Client: This site on an EF hand domain-containing protein from Thermomonosporaceae mixes greasy helical side chains with acidic and polar ones. How can a nanobody cover the first kind while satisfying the second?

The target is: MTVESLLTAFRTIDVQDNGRLDLVGFTLVLDELGLTWSKAETQERFERADINHDGYITLDELQAMLDAL

The starting nanobody is: QVQLVESGGGSVQAGGSLRLSCAASGSVGSIRALGWFRQAPGKEREGVAALRLGDGDPYYADSVKGRFTVSLDNAKNTVYLQMNSLKPEDTALYYCAALVNYRDRGGRPISELYWGQGTQVTVSA

Structure prediction before any mutation:
């Protein structure tokens, strides 16, 4: 996937422009990008990306996670 | 375009149950995912649950896992949120949202979230 498509998907879901997604928002972004991970894998990847464990991931954290694929 | 109408909100005591409904109409074939969000006074809107229409494996916020269940009635184009063991901190305006794909007038593919008007849930001690 491209940086442009990731930014577009993130902005579609982050409607309050908080610069971050919770787990529900993350799953909607994955759906928009066409990624079909299992529930367990999705939750594990979200938890790993959530470095400060506040229940949110930033665009930079999401990009870093997707680049490691 | 998609229209979403929520219903089923109300007031209950802690420990009680409610079932919210979100009826979708219009171009419902373009819906890729449905979600429930909530916003308490003075707080940011937060995701509660999501259901992708392709695989039907719902996702939940940690704060509601084991208490809330999302389900879909395809025949009625209606998504439900069964809310059990309600707590005062569940008090919020609950919104249904639909992720929709369509094309604009220039033929460009666009994804957009459509929102309902919200239904109030109030849980008293």
């Amino acid at each position: 996937m491209t940086v442009e498509s990731l930014l577009t998907a993130f902005r579609t879901i982050d409607v309050q422009d908080n610069g971050r997604l919770d787990l529900v928002g993350f799953t909607l972004v994955l759906d928009e990008l066409g990624l079909t991970w299992s529930k367990a894998e999705t939750q594990e990847r979200f938890e790993r990306a959530d470095i400060n464990h506040d229940g949110y991931i930033t665009l930079d954290e999401l990009q870093a996670m997707l680049d490691a694929l | 375009q998609v229209q979403l109408v929520e219903s089923g909100g109300g007031s209950v005591q802690a420990g009680g149950s409610l079932r919210l409904s979100c009826a979708a109409s219009g171009s419902v074939g373009s819906i890729r995912a449905l979600g429930w969000f909530r916003q308490a006074p003075g707080k940011e809107r937060e995701g509660v649950a999501a259901l992708r229409l392709g695989d039907g494996d719902p996702y939940y916020a940690d704060s509601v896992k084991g208490r809330f269940t999302v389900s879909l009635d395809n025949a009625k184009n209606t998504v439900y949120l069964q809310m059990n063991s309600l707590k005062p901190e569940d008090t919020a305006l609950y919104y249904c949202a639909a992720l929709v794909n369509y094309r604009d007038r220039g033929g460009r593919p666009i994804s957009e979230l459509y929102w309902g008007q919200g239904t109030q849930v109030t849980v008293s001690a």

Consultant: Burying nonpolar surface generally pays, while burying a charge without a partner costs. The structures and outcomes here all come from modelling, with no experiment behind them. Numbering runs sequentially along each chain, with no antibody scheme. Every substitution is on the binder and is made in the running best, initially your starting nanobody.

Client: Should I expect L99I, in CDR3, to leave binding intact or change it?

Consultant: Leave it intact, by prediction. Leucine packs against target E32, and isoleucine keeps that contact while reaching target L28. Further contacts appear elsewhere without a net benefit, so L99 stays.

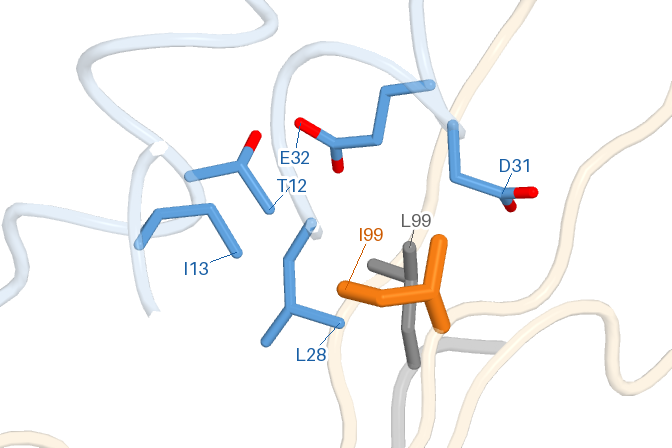
L99I near target I13, L28, D31 and E32, with the old side chain gray, the new one orange and target residues blue. Here and below, any dashes link polar atoms that lie close in one sampled model; some don't hold up in repeat predictions, and the text doesn't count them.

Client: Assuming R32D+Y59H+L113R were built, would it beat the running best?

Consultant: Probably not; it is predicted to fall far short. Originally, R32 in CDR1 forms a salt bridge with target D31, Y59 in CDR2 lies against target T27, K39 and T42, and L113 in CDR3 touches target I13. The variant has no reliable placement. An acid facing an acid and a charge on a greasy patch are plausible problems, but no single substitution can be blamed.

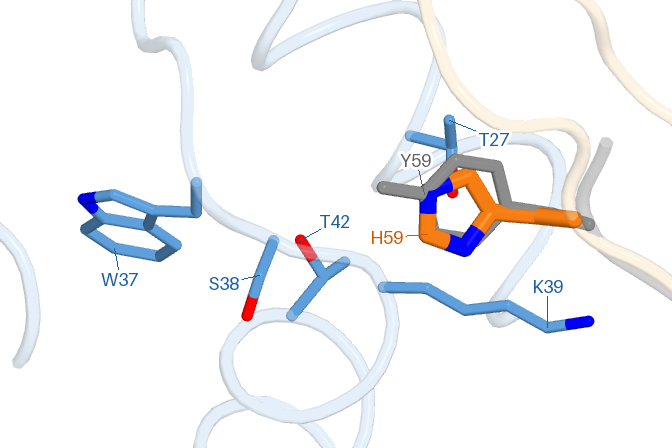
Y59H near target T27, K39 and T42.

Client: Does S111G, in CDR3, weaken binding?

Consultant: No, predicted binding looks unaffected. Serine touches target E32 and hydrogen-bonds to it, whereas glycine bonds to it through its backbone. The hydroxyl seems dispensable, but with nothing gained, S111 stays.

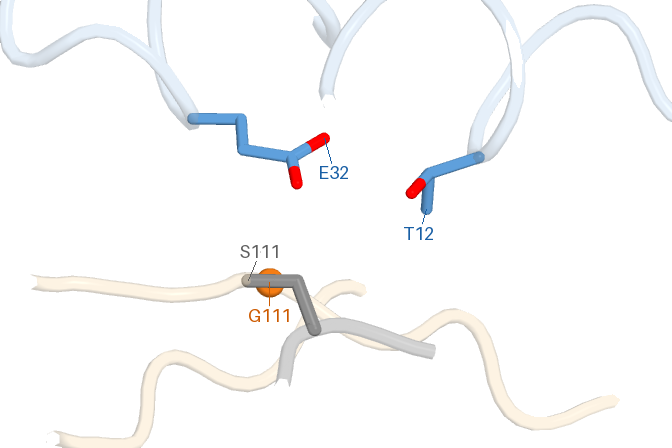
S111G near target T12 and E32.

Client: What is the expected affinity change for L113Q?

Consultant: A predicted decrease. Leucine gives target I13 a nonpolar partner, and with glutamine the complex cannot be modelled convincingly. An amide probably suits that hydrocarbon surface poorly, so leucine is kept.

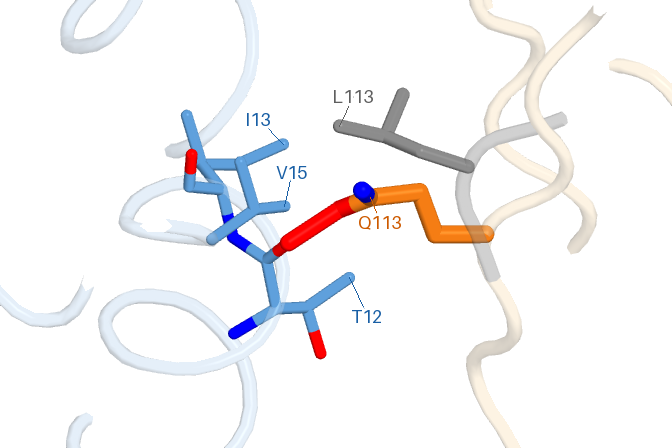
L113Q near target T12, I13 and V15.

Client: Does Y59W show enhanced affinity over the running best?

Consultant: No, diminished in the model. Tyrosine rests on target T27, K39 and T42 and hydrogen-bonds to that last threonine. Tryptophan leaves the binding arrangement uncertain, perhaps because its double ring is too bulky.

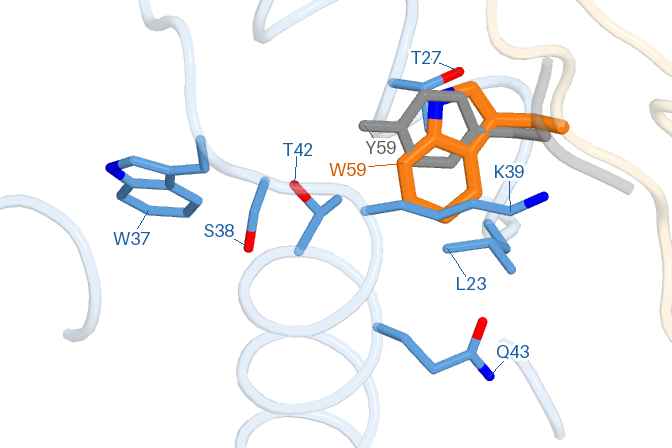
Y59W near target L23, T27, K39 and T42.

Client: Should I expect Y59R to preserve binding or change it?

Consultant: Change it, for the worse, the prediction says. No dependable arrangement emerges to replace the tyrosine's contacts. Arginine would bring a long, positively charged side chain beside target K39, which may be unfavorable. Y59 stays.

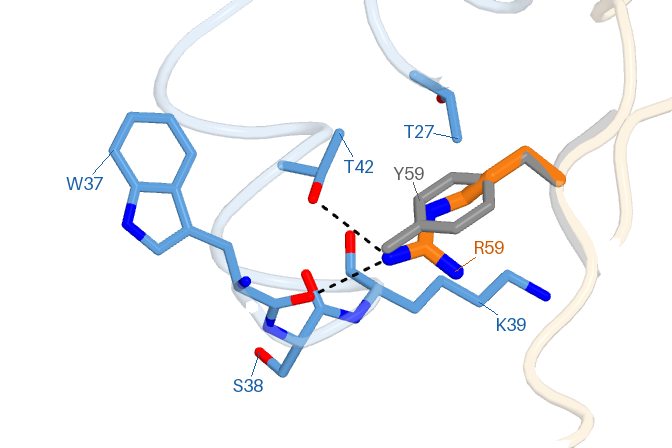
Y59R near target T27, K39 and T42.

Client: If D55M, in CDR2, were built, would it beat the running best?

Consultant: Most likely, yes, as modelled. Aspartate has no lasting contact, while methionine settles against T36 in a target loop. Binder R52 also trades its hydrogen bond to the target W37 backbone for a salt bridge with target D31. The added packing may help, as may removing a negative charge near an acidic target. D55M joins the running best.

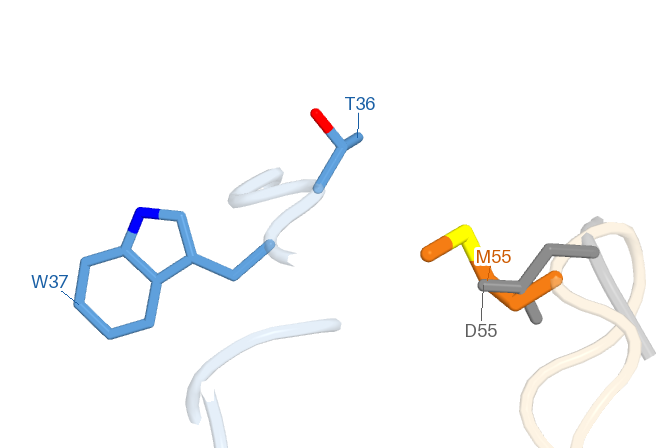
D55M near target T36 and W37.

Client: Does R108N, in CDR3, weaken binding?

Consultant: No, computed binding is about the same. Neither side chain consistently reaches the target, which probably explains the indifference. R108 remains.

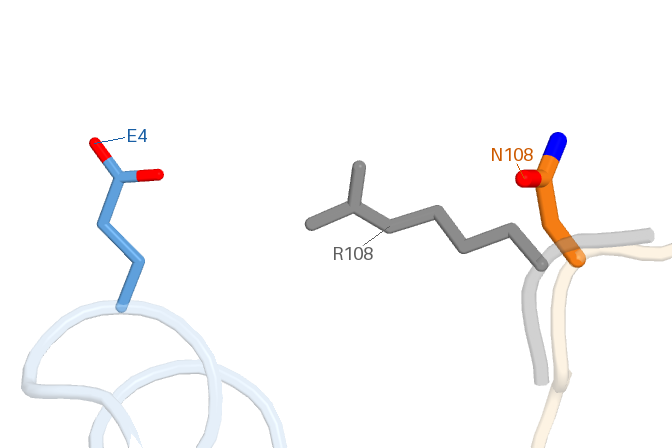
R108N with target E4.

Client: What affinity change is expected for R32L?

Consultant: An increase, in the prediction. Arginine's salt bridge with target D31 gives way to leucine packing against the same residue. The contacts alone don't explain the gain, although exposed salt bridges often earn little, and binder R52 already offers that acid a partner. R32L is carried forward.

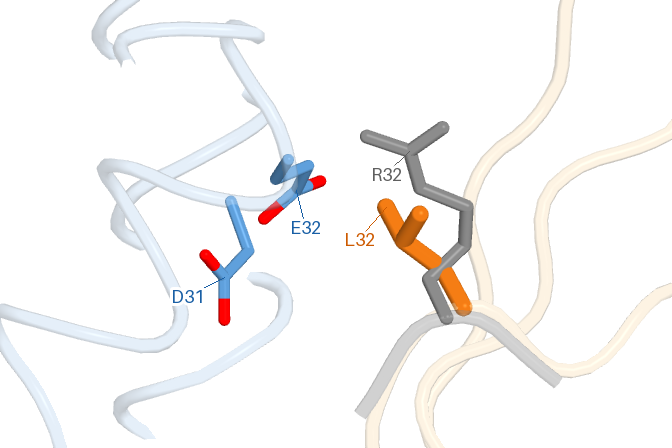
R32L near target D31 and E32.

Client: Does Y59V bind more tightly than the running best?

Consultant: No, its predicted affinity is comparable. Valine packs against target L23 and T27, giving up target K39 and T42. Nearby, binder R52 loses its salt bridge but regains the target W37 backbone, and binder P58 loses its backbone bond to target K39. The trades appear to cancel, suggesting that a ring is optional here. Y59 is retained.

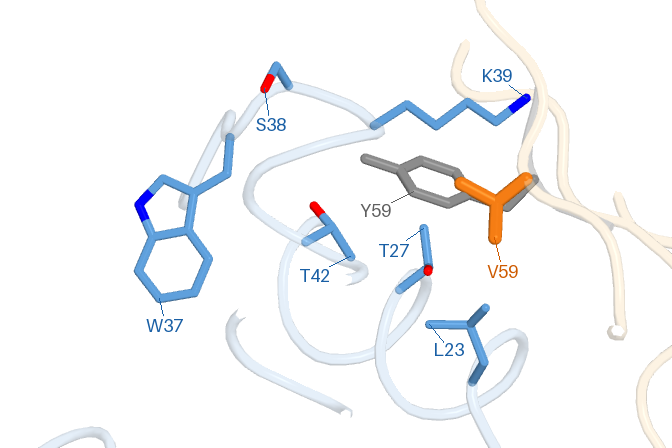
Y59V near target L23, T27, K39 and T42.

Client: Would you expect E112Q, in CDR3, to alter binding?

Consultant: It should leave it intact, by the model. Glutamate and glutamine both just graze target T12, so the charge seems unimportant. Binder L32 slips off target D31 without evident cost. E112 stays.

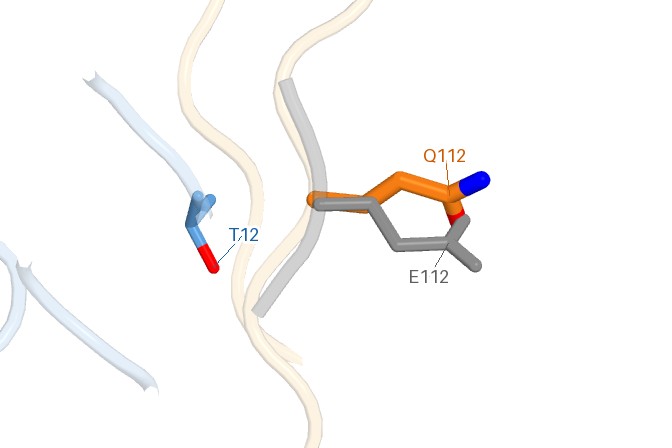
E112Q near target T12.

Client: Assuming A33S, in CDR1, were built, would it beat the running best?

Consultant: Most likely, yes, according to the prediction. Alanine only brushes target L28 and D31, whereas serine hydrogen-bonds to that aspartate. A small hydroxyl plausibly satisfies the acid without crowding it. Binder L99 also gains contact with target L28, while binder Y59 loses its hydrogen bond to target T42. A33S is adopted.

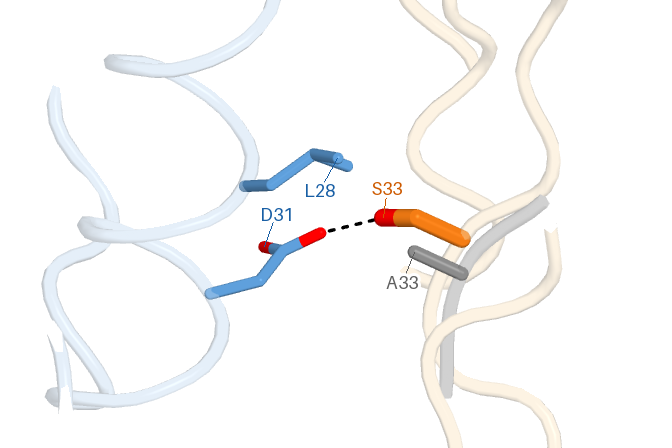
A33S near target L28 and D31.

Client: Does P58T+L99V+S111K weaken binding?

Consultant: No, it is predicted to strengthen it. In CDR2, threonine keeps proline's backbone bond to target K39. Valine covers target L28, D31 and E32, as leucine did. Lysine keeps serine's contact with target E32 and extends to target G34; its charge may suit this acidic area, though no salt bridge appears. Binder F37, in the framework, gains target I13 and G25, while binder L32 and M55 lose their packing. The substitutions carry forward together, and their individual shares are unknown.

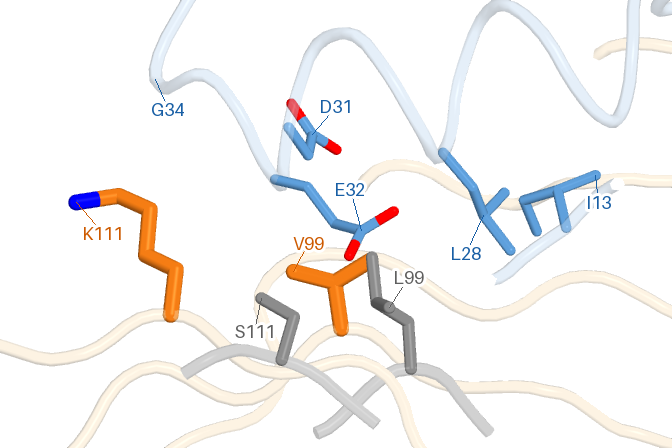
L99V and S111K near target L28, D31, E32 and G34.

Client: What is the expected affinity change for S33D?

Consultant: A decrease is predicted. Aspartate hydrogen-bonds to target T27 and touches target L28, but it replaces serine's bond to target D31 with a close approach of like charges. Binder R52 also loses the target W37 backbone. Repulsion probably outweighs the new contacts, so serine stays.

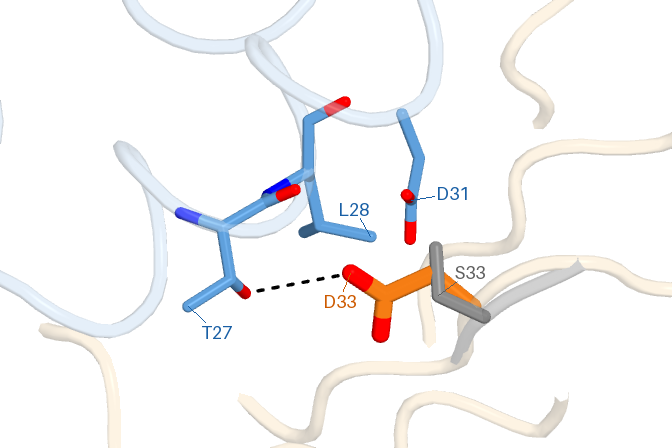
S33D near target T27, L28 and D31.

Client: Does R52G, in CDR2, enhance affinity over the running best?

Consultant: No, modelled affinity is diminished. Here arginine forms a salt bridge with target D31 and hydrogen-bonds to target T42 and the backbone of target L35 and W37. Glycine holds none of these, and losing that link between helices and loop is the likely cost. R52 is kept.

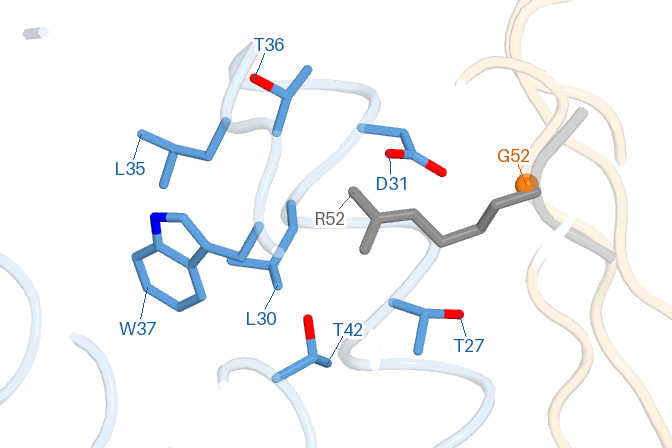
R52G near target D31, L35, W37 and T42.

Client: Should I expect Y59F to leave binding intact or change it?

Consultant: Leave it intact, as computed. Phenylalanine covers target L23, T27, K39 and T42 like tyrosine, and adds target Q43. Tyrosine no longer hydrogen-bonds in the running best, so its hydroxyl probably has little to contribute. With no advantage to switching, Y59 stays.

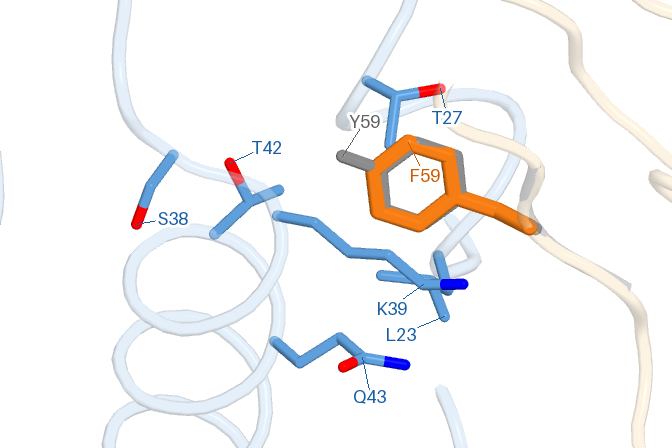
Y59F near target L23, T27, K39, T42 and Q43.

Client: If V99K were built, would it beat the running best?

Consultant: Probably not; the prediction puts it far behind. Lysine gains a salt bridge with target E32 but abandons valine's packing on target L28 and D31. Binder F37 and R45 also lose contact with target I13 and V15, respectively. A long, charged side chain seems to disrupt a spot that accepts leucine, isoleucine and valine. V99 remains.

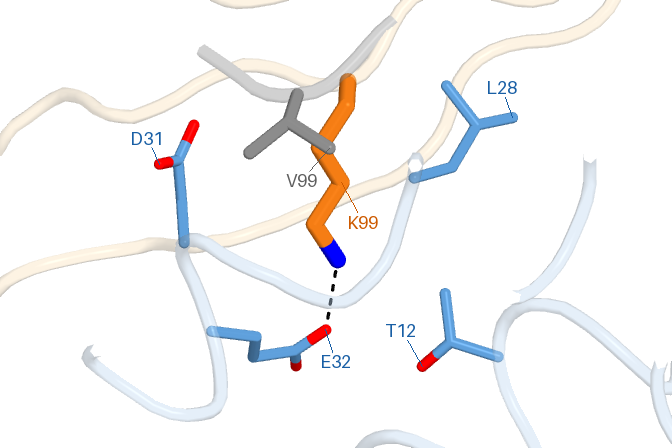
V99K near target L28, D31 and E32.

Client: Which design is best overall?

Consultant: The one carrying R32L+A33S+D55M+P58T+L99V+S111K. It is predicted to bind far better than the start, with a confidently modelled interface.

Its sequence is: QVQLVESGGGSVQAGGSLRLSCAASGSVGSILSLGWFRQAPGKEREGVAALRLGMGDTYYADSVKGRFTVSLDNAKNTVYLQMNSLKPEDTALYYCAAVVNYRDRGGRPIKELYWGQGTQVTVSA

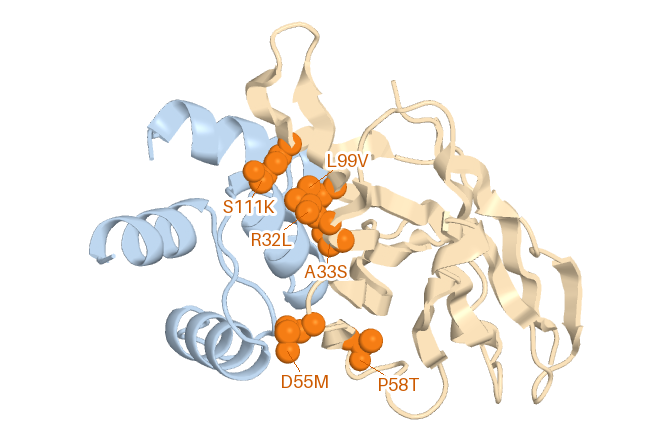
The final complex, with the target pale blue, the binder pale orange and side chains that differ from the start as orange spheres.

Client: So what does this target want from a binder?

Consultant: The predictions favor nonpolar cover for target I13, V15, V24 and L28, supplied by binder F37, V99, L113 and W115. Around target D31, they favor a small, neutral hydrogen-bond donor at binder position 33 and an arginine at 52 that also reaches the neighboring loop backbone. Binder position 59 accepts tyrosine, phenylalanine or valine, suggesting a need for uncharged packing of moderate size.

Leucine at binder position 32 and methionine at 55 are favored over the original charges, though neither keeps a steady contact in the final model. Binder E44 pairs with target R20, and the backbones of binder R45, G47 and T58 bond to target Q16, D22 and K39, though those bonds are never probed in isolation. Binder positions 108 and 112 appear tolerant.

On the binder, the predictions argue against an acid at 33, glycine at 52, tryptophan or arginine at 59, lysine at 99 and glutamine at 113. Above all, they discourage giving up nonpolar packing on the target's helices for a polar or charged group, even when it gains a salt bridge.